# Minibinder substitutions against the PTS system galactitol-specific IIA component

The target was the PTS system galactitol-specific IIA component from Anaerolineae.

Target sequence: MSLSIFTDDMIFIHPQIQQNNQKSVIQYLCSKMIEKGIVTEAYFDEVIAREKIHPTGLPTLPIASAVPHADPIGVNRTAIALAVLEQPVTFFAMDNPLKELNVSIVFLMSFIKGDQIAVLRWVSNVLGDQNTVRKIAQSTSAQSAFQAIEPFLHNK

Starting binder: MTLREIFKYLLEDVETAEEFKESIKEKFEKKIKDKELRKLAKAFAYGMLDMFGEDADENVKEFRKENQ

The predicted pose of the binder on its target:
């Protein structure tokens, strides 16, 4: 797994998204990965389809998060894009697809085959730390959010 | 108790996806007293099983190793 999977130019604080819904947030983040050559449009289709069947909402504190992802169709490299939303968007919980969560933190994840476990370990460490989640939620710049997350990039 | 410590506890002596499912069912209330942390850990654990897919037993073993 590359230590450069998460950089501050893939962090979007209060992005201007056309519609305040799950599909639009995922589309926004996928478009940023496409611009960088990280994924193709096929990956967006896979993530949207997977989210309907296997939702990725997590009841993190102080605000809920989501970690949309799919199998590596249309993935050129392992990467993470983060949006911190001004208005929450409904996602459904990983363990209960009928449970709504008001999500303000969205990590779109891409991974090449073999990187799934390392990415999962990283994201669980970040999202399992309430102080870190709070710092991300309160961030007013990509740099401040990156500084909150940076300690976890060294496999803590 | 951190989420990482919870996963280490849930994965103790677990080698298959079925053993992980049983561990989730049996262990959460015995050691994890924080209700909100239990909710997060439960959601994450089931999401991991979904992510492990067809290679679930191999991925459970690998995740256990990564959570040392």
């Amino acid at each position: 797994m590359s230590l450069s999977i998460f950089t501050d130019d893939m962090i979007f604080i209060h992005p201007q998204i056309q519609q305040n819904n799950q599909k639009s947030v995922i589309q926004y983040l996928c478009s940023k990965m496409i611009e960088k050559g990280i994924v193709t449009e096929a990956y967006f289709d896979e993530v949207i389809a997977r989210e309907k069947i296997h939702p990725t909402g997590l009841p993190t504190l102080p605000i809920a998060s989501a970690v949309p992802h799919a199998d590596p169709i249309g993935v050129n490299r392992t990467a993470i894009a983060l949006a911190v939303l001004e208005q929450p968007v409904t996602f459904f919980a990983m363990d209960n697809p009928l449970k709504e969560l008001n999500v303000s933190i969205v990590f779109l994840m891409s991974f090449i085959k073999g990187d799934q476990i390392a990415v999962l370990r990283w994201v669980s460490n970040v999202l399992g730390d309430q102080n870190t989640v709070r710092k991300i939620a309160q961030s007013t710049s990509a740099q401040s959010a990156f500084q909150a997350i940076e300690p976890f990039l060294h496999n803590k | 108790m951190t989420l990482r410590e919870i996963f280490k506890y849930l994965l103790e002596d677990v080698e298959t996806a079925e053993e992980f499912k049983e561990s989730i069912k049996e262990k959460f209330e015995k050691k994890i007293k924080d209700k909100e942390l239990r909710k997060l850990a439960k959601a994450f654990a089931y999401g991991m099983l979904d992510m492990f897919g067809e290679d679930a037993d191999e991925n459970v073993k690998e995740f256990r190793k990564e959570n040392q």

All structures and binding effects described here were inferred by computation, not measured.

## 1. Arg4Lys and Lys42Arg

Arg4Lys with Lys42Arg was predicted to be beneficial, and the variant replaced the starting binder as the reference, the design that subsequent substitutions were made on and compared with. In binder helix 3, Lys42 had only grazed target Asp95, whereas Arg42 packed against it and formed a salt bridge. Position 4 lost a marginal contact with target Asn125. The bridge was the likelier cause, though neither substitution was tested alone.

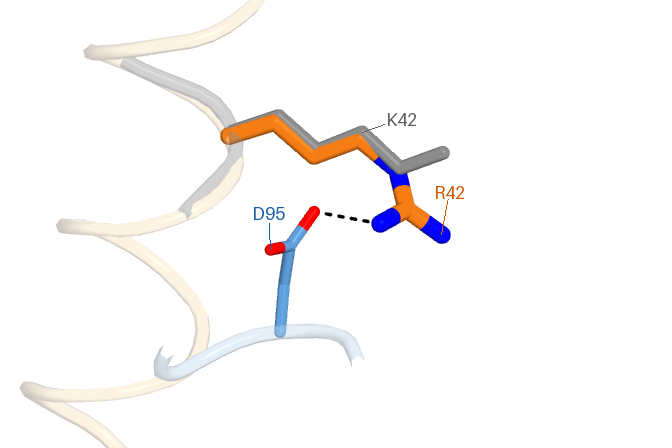
Lys42Arg beside target Asp95, with the old side chain gray, the new one orange and the target residue blue. Here and below, any dashes link polar atoms that lie close in one sampled model; the text follows the consensus of the predictions, so the two can differ.

## 2. Glu36Leu and Phe44Met

Glu36Leu with Phe44Met was expected to hurt badly. Position 36 still met target Leu61. The Phe44 ring had lain against target Leu58, Leu120, Val123 and Ser124; methionine reached Leu127 but gave up Leu120 and Val123. A flexible chain probably filled this largely hydrophobic patch less well.

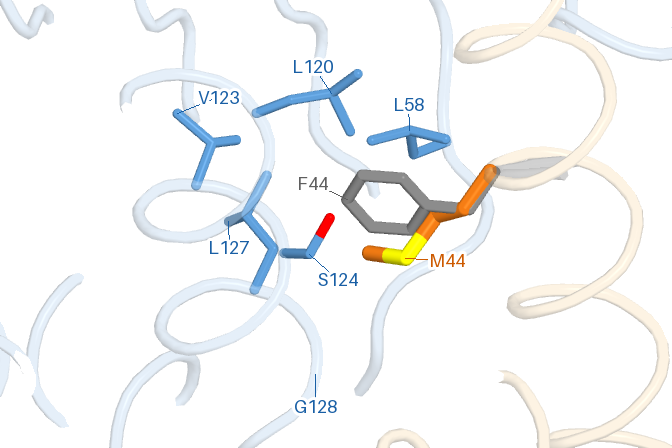
Phe44Met among target Leu58, Leu120, Val123, Ser124 and Leu127.

## 3. Arg42Phe and Glu66Lys

Arg42Phe and Glu66Lys together were predicted to be deleterious. Both removed salt bridges: Phe42 hardly reached target Asp95, and Lys66, in helix 4, traded the bridge to target Arg121 and packing on Ile117 for a backbone hydrogen bond to Arg121. Poorer charge pairing was a plausible cause.

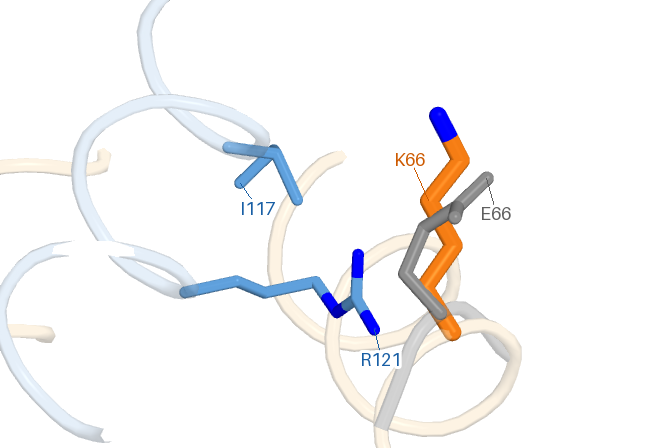
Glu66Lys beside target Ile117 and Arg121.

## 4. Glu62Trp and Phe63Thr

The variant carrying Glu62Trp and Phe63Thr was predicted to be strongly deleterious. Glu62 had rested on target Ile117, and Phe63 on Ile117, Leu120 and Arg121. Neither replacement held a lasting contact, and the binder shifted, perhaps because threonine was too small to anchor helix 4.

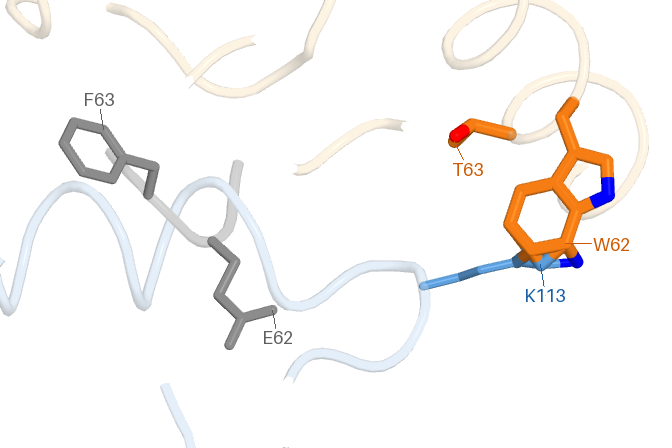
Phe63Thr and Glu62Trp with target Lys113, the old binder overlaid on the new pose.

## 5. Tyr46Arg and Glu62Ile

Combining Tyr46Arg with Glu62Ile was expected to hurt. Arg46 kept the contact with target Asp95 and added Met94, while Ile62 stayed on target Ile117. However, binder Arg42 lost its salt bridge and Phe63 left target Leu120. The neighbouring arginines may have competed for room around Asp95.

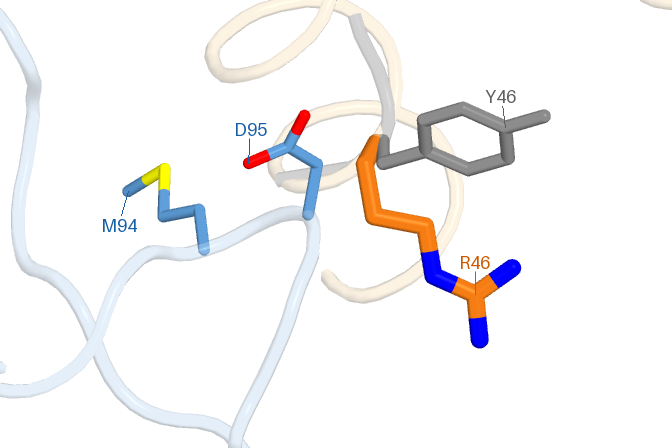
Tyr46Arg near target Met94 and Asp95.

## 6. Phe44His and Met48Gln

Phe44His plus Met48Gln was predicted to be highly deleterious. Both original side chains had covered target Leu120, and the variant could not be placed reliably on the target. Polar groups are costly to bury against leucines, which may explain the result.

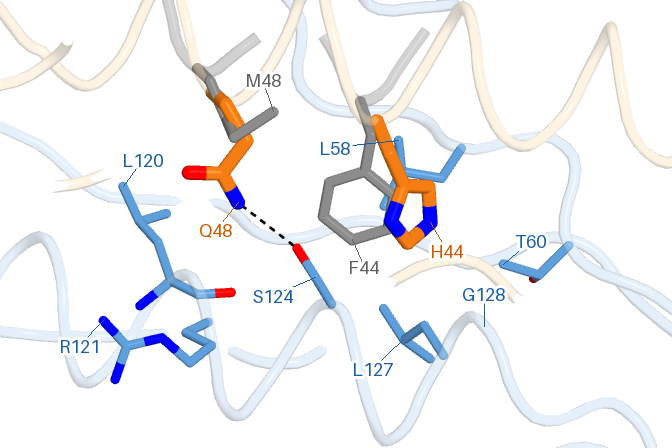
Phe44His and Met48Gln with target Leu58, Leu120, Ser124 and Leu127.

## 7. Arg42Ala and Glu62Met

Arg42Ala with Glu62Met was expected to hurt considerably. Alanine had neither the reach nor the charge to bridge to target Asp95. Met62 still lay on target Ile117, but binder Phe63 lost target Leu120, so either substitution could have contributed.

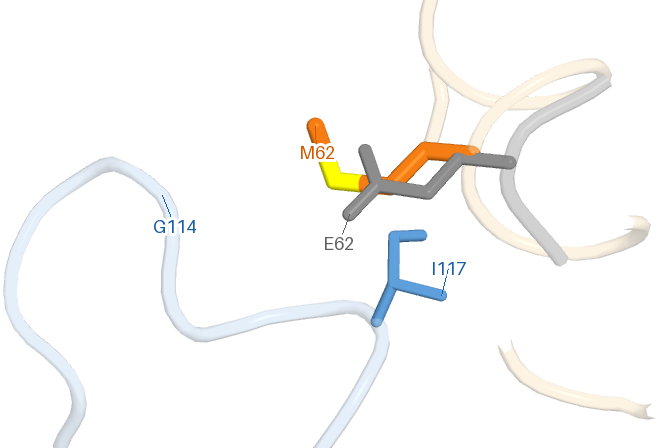
Glu62Met near target Gly114 and Ile117.

## 8. Met48Trp and Glu66Thr

A deleterious effect was predicted for Met48Trp with Glu66Thr. Trp48 remained on target Leu120, but its bulk may have displaced its neighbours: binder Phe44 lost target Val123, and Phe52 lost target Ile117 and Leu120. Thr66 offered target Arg121 a hydrogen bond in place of a salt bridge.

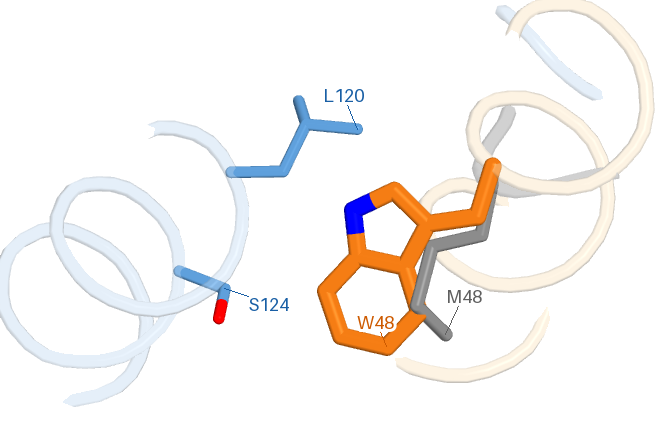
Met48Trp beside target Leu120 and Ser124.

## 9. Lys39His and Ala43Leu

Lys39His and Ala43Leu were jointly predicted to be strongly deleterious. Lys39 had been peripheral, whereas Ala43 had sat directly against target Pro59 and Asp95. Leucine may not have fitted there, although no dependable model of the complex emerged to show this.

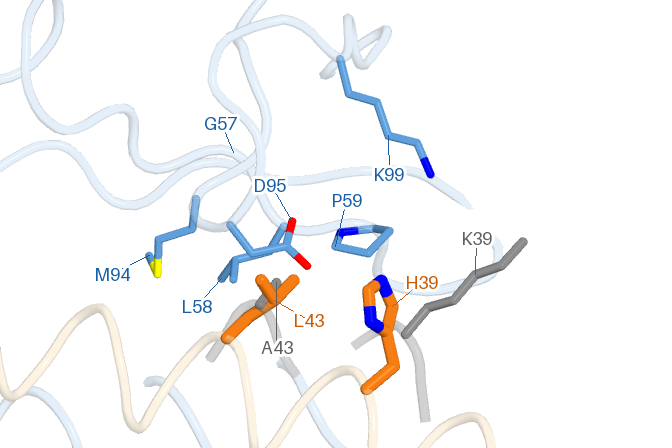
Ala43Leu and Lys39His with target Pro59, Asp95 and Lys99.

## 10. Ala43Ser and Phe52Tyr

Ala43Ser with Phe52Tyr was expected to hurt severely. Ala43 had packed against target Pro59 and Asp95, and Phe52 against target Ile117 and Leu120. Each substitution added a hydroxyl that may have been hard to bury, but the variant's placement was too uncertain to tell.

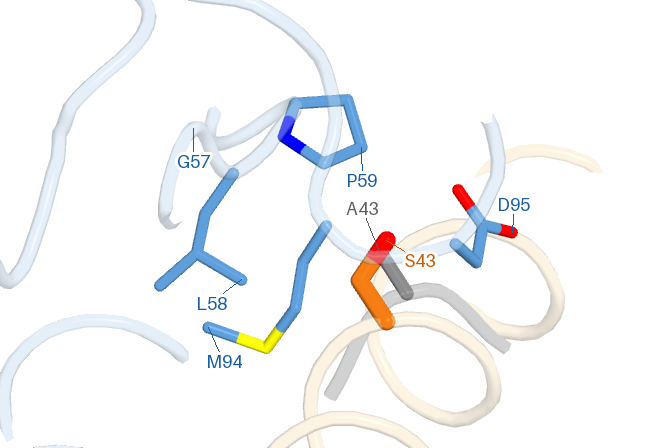
Ala43Ser near target Leu58, Pro59 and Asp95.

## 11. Glu36Gln and Glu62Trp

The pairing of Glu36Gln and Glu62Trp was predicted to be highly deleterious. Both positions kept their target partners, Leu61 and Ile117 respectively. Yet binder Phe52 and Phe63 both came off Ile117, and Phe63 also left target Leu120, suggesting that tryptophan disrupted the surrounding aromatic packing.

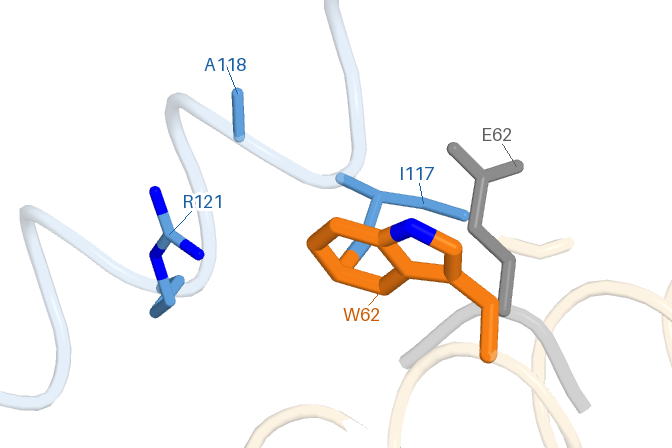
Glu62Trp beside target Ile117, Ala118 and Arg121.

## 12. Ala45Ser and Asn59Lys

Ala45Ser with Asn59Lys was expected to help, and this variant became the reference. Position 45 made no persistent target contact before or after, and Lys59 packed against target Ile117 as asparagine had. Lysine's longer aliphatic stem might suit that surface, but the contacts did not explain the gain.

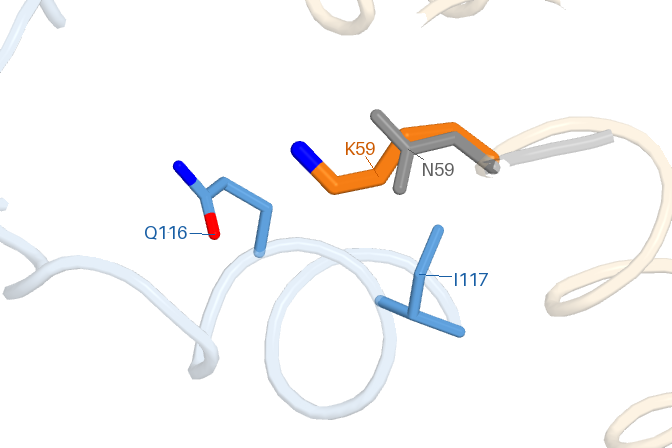
Asn59Lys near target Gln116 and Ile117.

## 13. Glu62Leu and Glu66Ala

Glu62Leu and Glu66Ala together were predicted to be beneficial, and both were carried forward. In the reference, both glutamates had lain against hydrophobic target Ile117. Leu62 kept that contact, Ala66 made a backbone hydrogen bond to target Arg121, and binder Met51 gained packing and a backbone hydrogen bond with target Gln116. These changes apparently outweighed binder Lys4 approaching the like-charged Arg121. Hydrophobicity at 62 was not enough by itself, as the isoleucine, methionine and tryptophan variants had all fared worse.

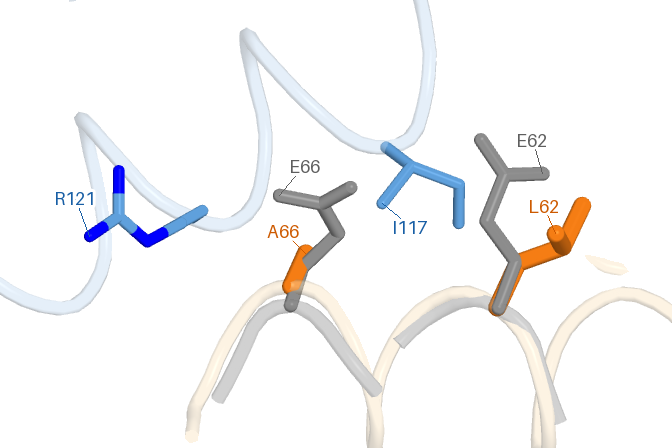
Glu66Ala and Glu62Leu with target Ile117 and Arg121.

## 14. Arg42Lys and Lys59Glu

Arg42Lys with Lys59Glu was expected to hurt badly. Despite its positive charge, Lys42 did not keep the bridge to target Asp95. Lys59 had by then been hydrogen bonding to target Gln116 as well as packing on Ile117; Glu59 only brushed them, and binder Met51 lost its own bond to Gln116.

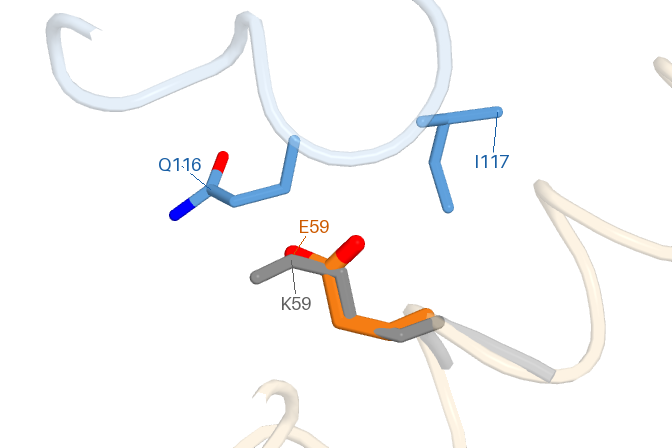
Lys59Glu beside target Gln116 and Ile117.

## 15. Phe28Leu and Lys61Arg

A benefit was predicted for Phe28Leu with Lys61Arg, and both entered the reference. Neither position 28, in helix 2, nor position 61, in helix 4, engaged the target steadily before or after, and binder Asp50 lost a backbone hydrogen bond to target Arg50. The contacts left this improvement unexplained.

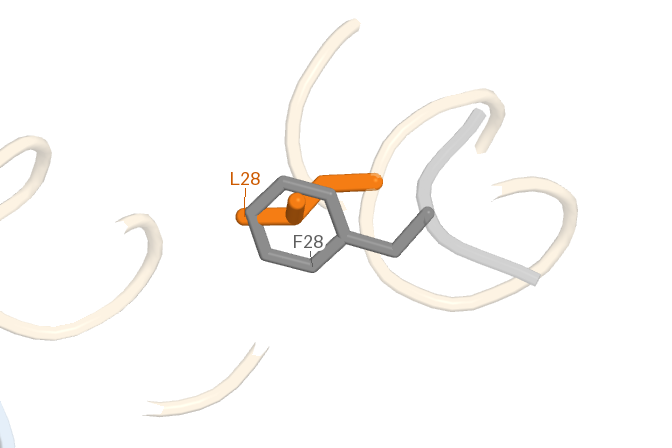
Phe28Leu, with no target residue near enough to draw.

## 16. Leu3Ile and Ala43Lys

Leu3Ile plus Ala43Lys was predicted to be strongly deleterious. In helix 1, Ile3 kept target Gly128 but lost Ser124. Lys43 formed a salt bridge with target Asp95, but binder Arg42 lost its own and Leu40 left target Pro59. The longer side chain seemed to gain contacts at its neighbours' expense.

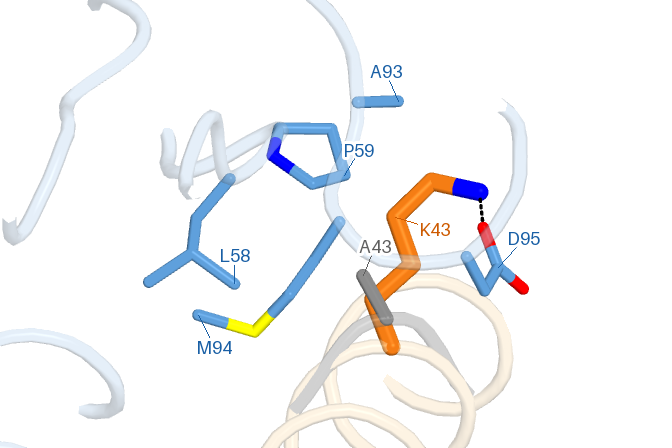
Ala43Lys among target Pro59, Ala93 and Asp95.

## 17. Tyr46Met and Phe52Leu

Tyr46Met with Phe52Leu was expected to hurt greatly. Met46 stayed on target Asp95, but where Phe52 had covered target Gln116, Ile117 and Leu120, leucine merely skimmed Ile117. Binder Met51 and Lys59 also lost their hydrogen bonds to Gln116, so the ring may have supported that whole region.

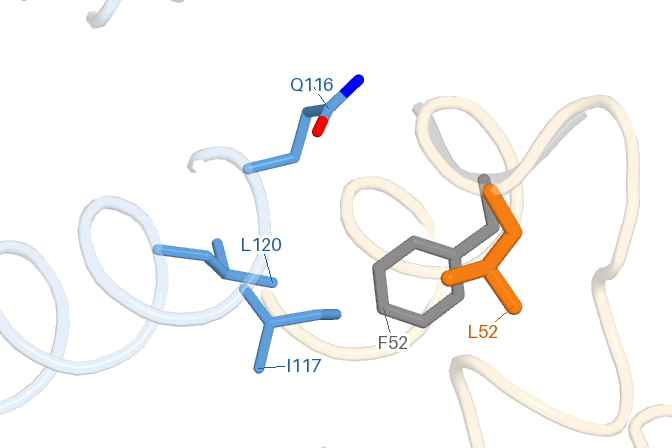
Phe52Leu near target Gln116, Ile117 and Leu120.

## 18. Leu40Met and Lys59Tyr

The variant with Leu40Met and Lys59Tyr was predicted to be highly deleterious. Leu40 had spanned target loop residues Leu58, Pro59 and Thr60, while methionine kept only Thr60, suggesting that the branched shape fitted better. Tyr59 left target Gln116 and Ile117, and binder Arg42 lost target Asp95.

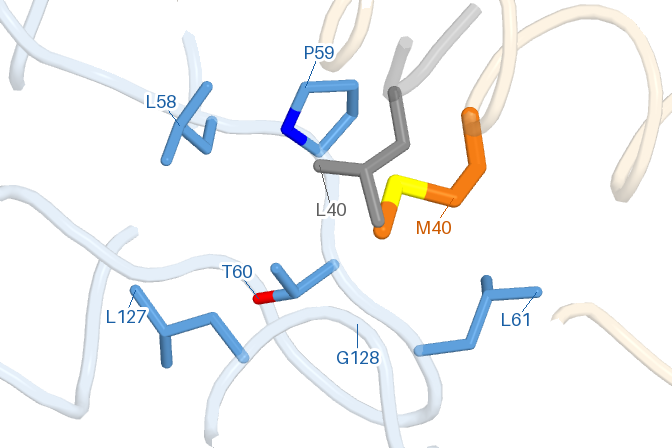
Leu40Met beside target Leu58, Pro59, Thr60 and Leu61.

## 19. Arg42Ala and Phe44Ile

Arg42Ala combined with Phe44Ile was expected to hurt severely. The bridge to target Asp95 disappeared, and Ile44 retained target Leu58 and Ser124 but missed Val123. Because Arg42Ala had already featured in a much poorer variant, isoleucine's share of the loss was unclear.

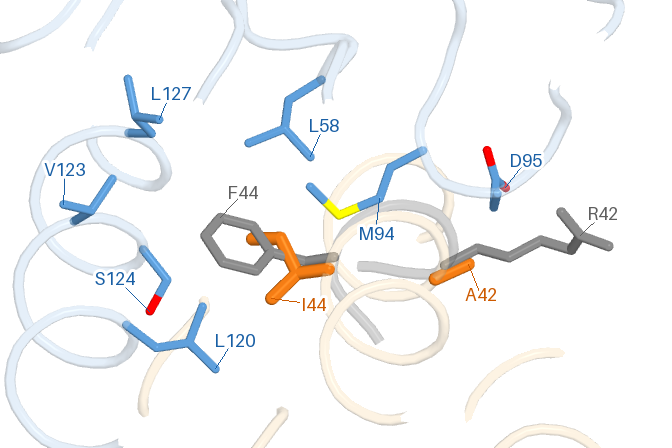
Phe44Ile and Arg42Ala with target Leu58, Asp95, Val123 and Ser124.

## Final design and what the target wants

The best design was variant 15, predicted to be far better than the start. It carried Arg4Lys, Phe28Leu, Lys42Arg, Ala45Ser, Asn59Lys, Lys61Arg, Glu62Leu and Glu66Ala.

Final binder: MTLKEIFKYLLEDVETAEEFKESIKEKLEKKIKDKELRKLARAFSYGMLDMFGEDADEKVRLFRKANQ

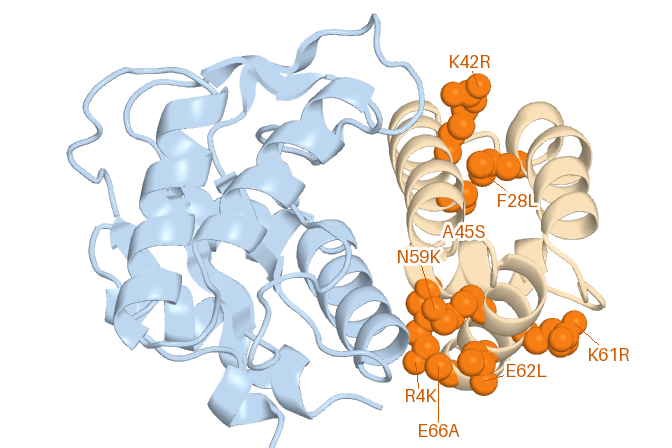
The final complex, with the target pale blue, the binder pale orange and substituted side chains as orange spheres.

Substitutions always came in pairs, so preferences at single positions remained inferences. Binder helices 3 and 4 carried most of the modelled interface. Against the target's loops, the predictions favored branched Leu40 along Leu58 to Thr60, small Ala43 against Pro59, and Arg42 bridging to Asp95. Every variant that lost this bridge fared worse.

On the hydrophobic surface formed by target Leu58, Ile117, Leu120 and Val123, they favored phenylalanine at binder positions 44, 52 and 63, with methionine at 48. Around target Gln116, Ile117 and Arg121, they favored binder Lys59 and the combination of Leu62 with Ala66. Binder Asp50 and Met51 also made contacts but were never varied.

The predictions argued against polar or smaller replacements for the phenylalanines, enlarging Ala43, and tryptophan at 48 or 62. More generally, they disfavored side chains that kept or gained a contact while displacing their neighbours from the target.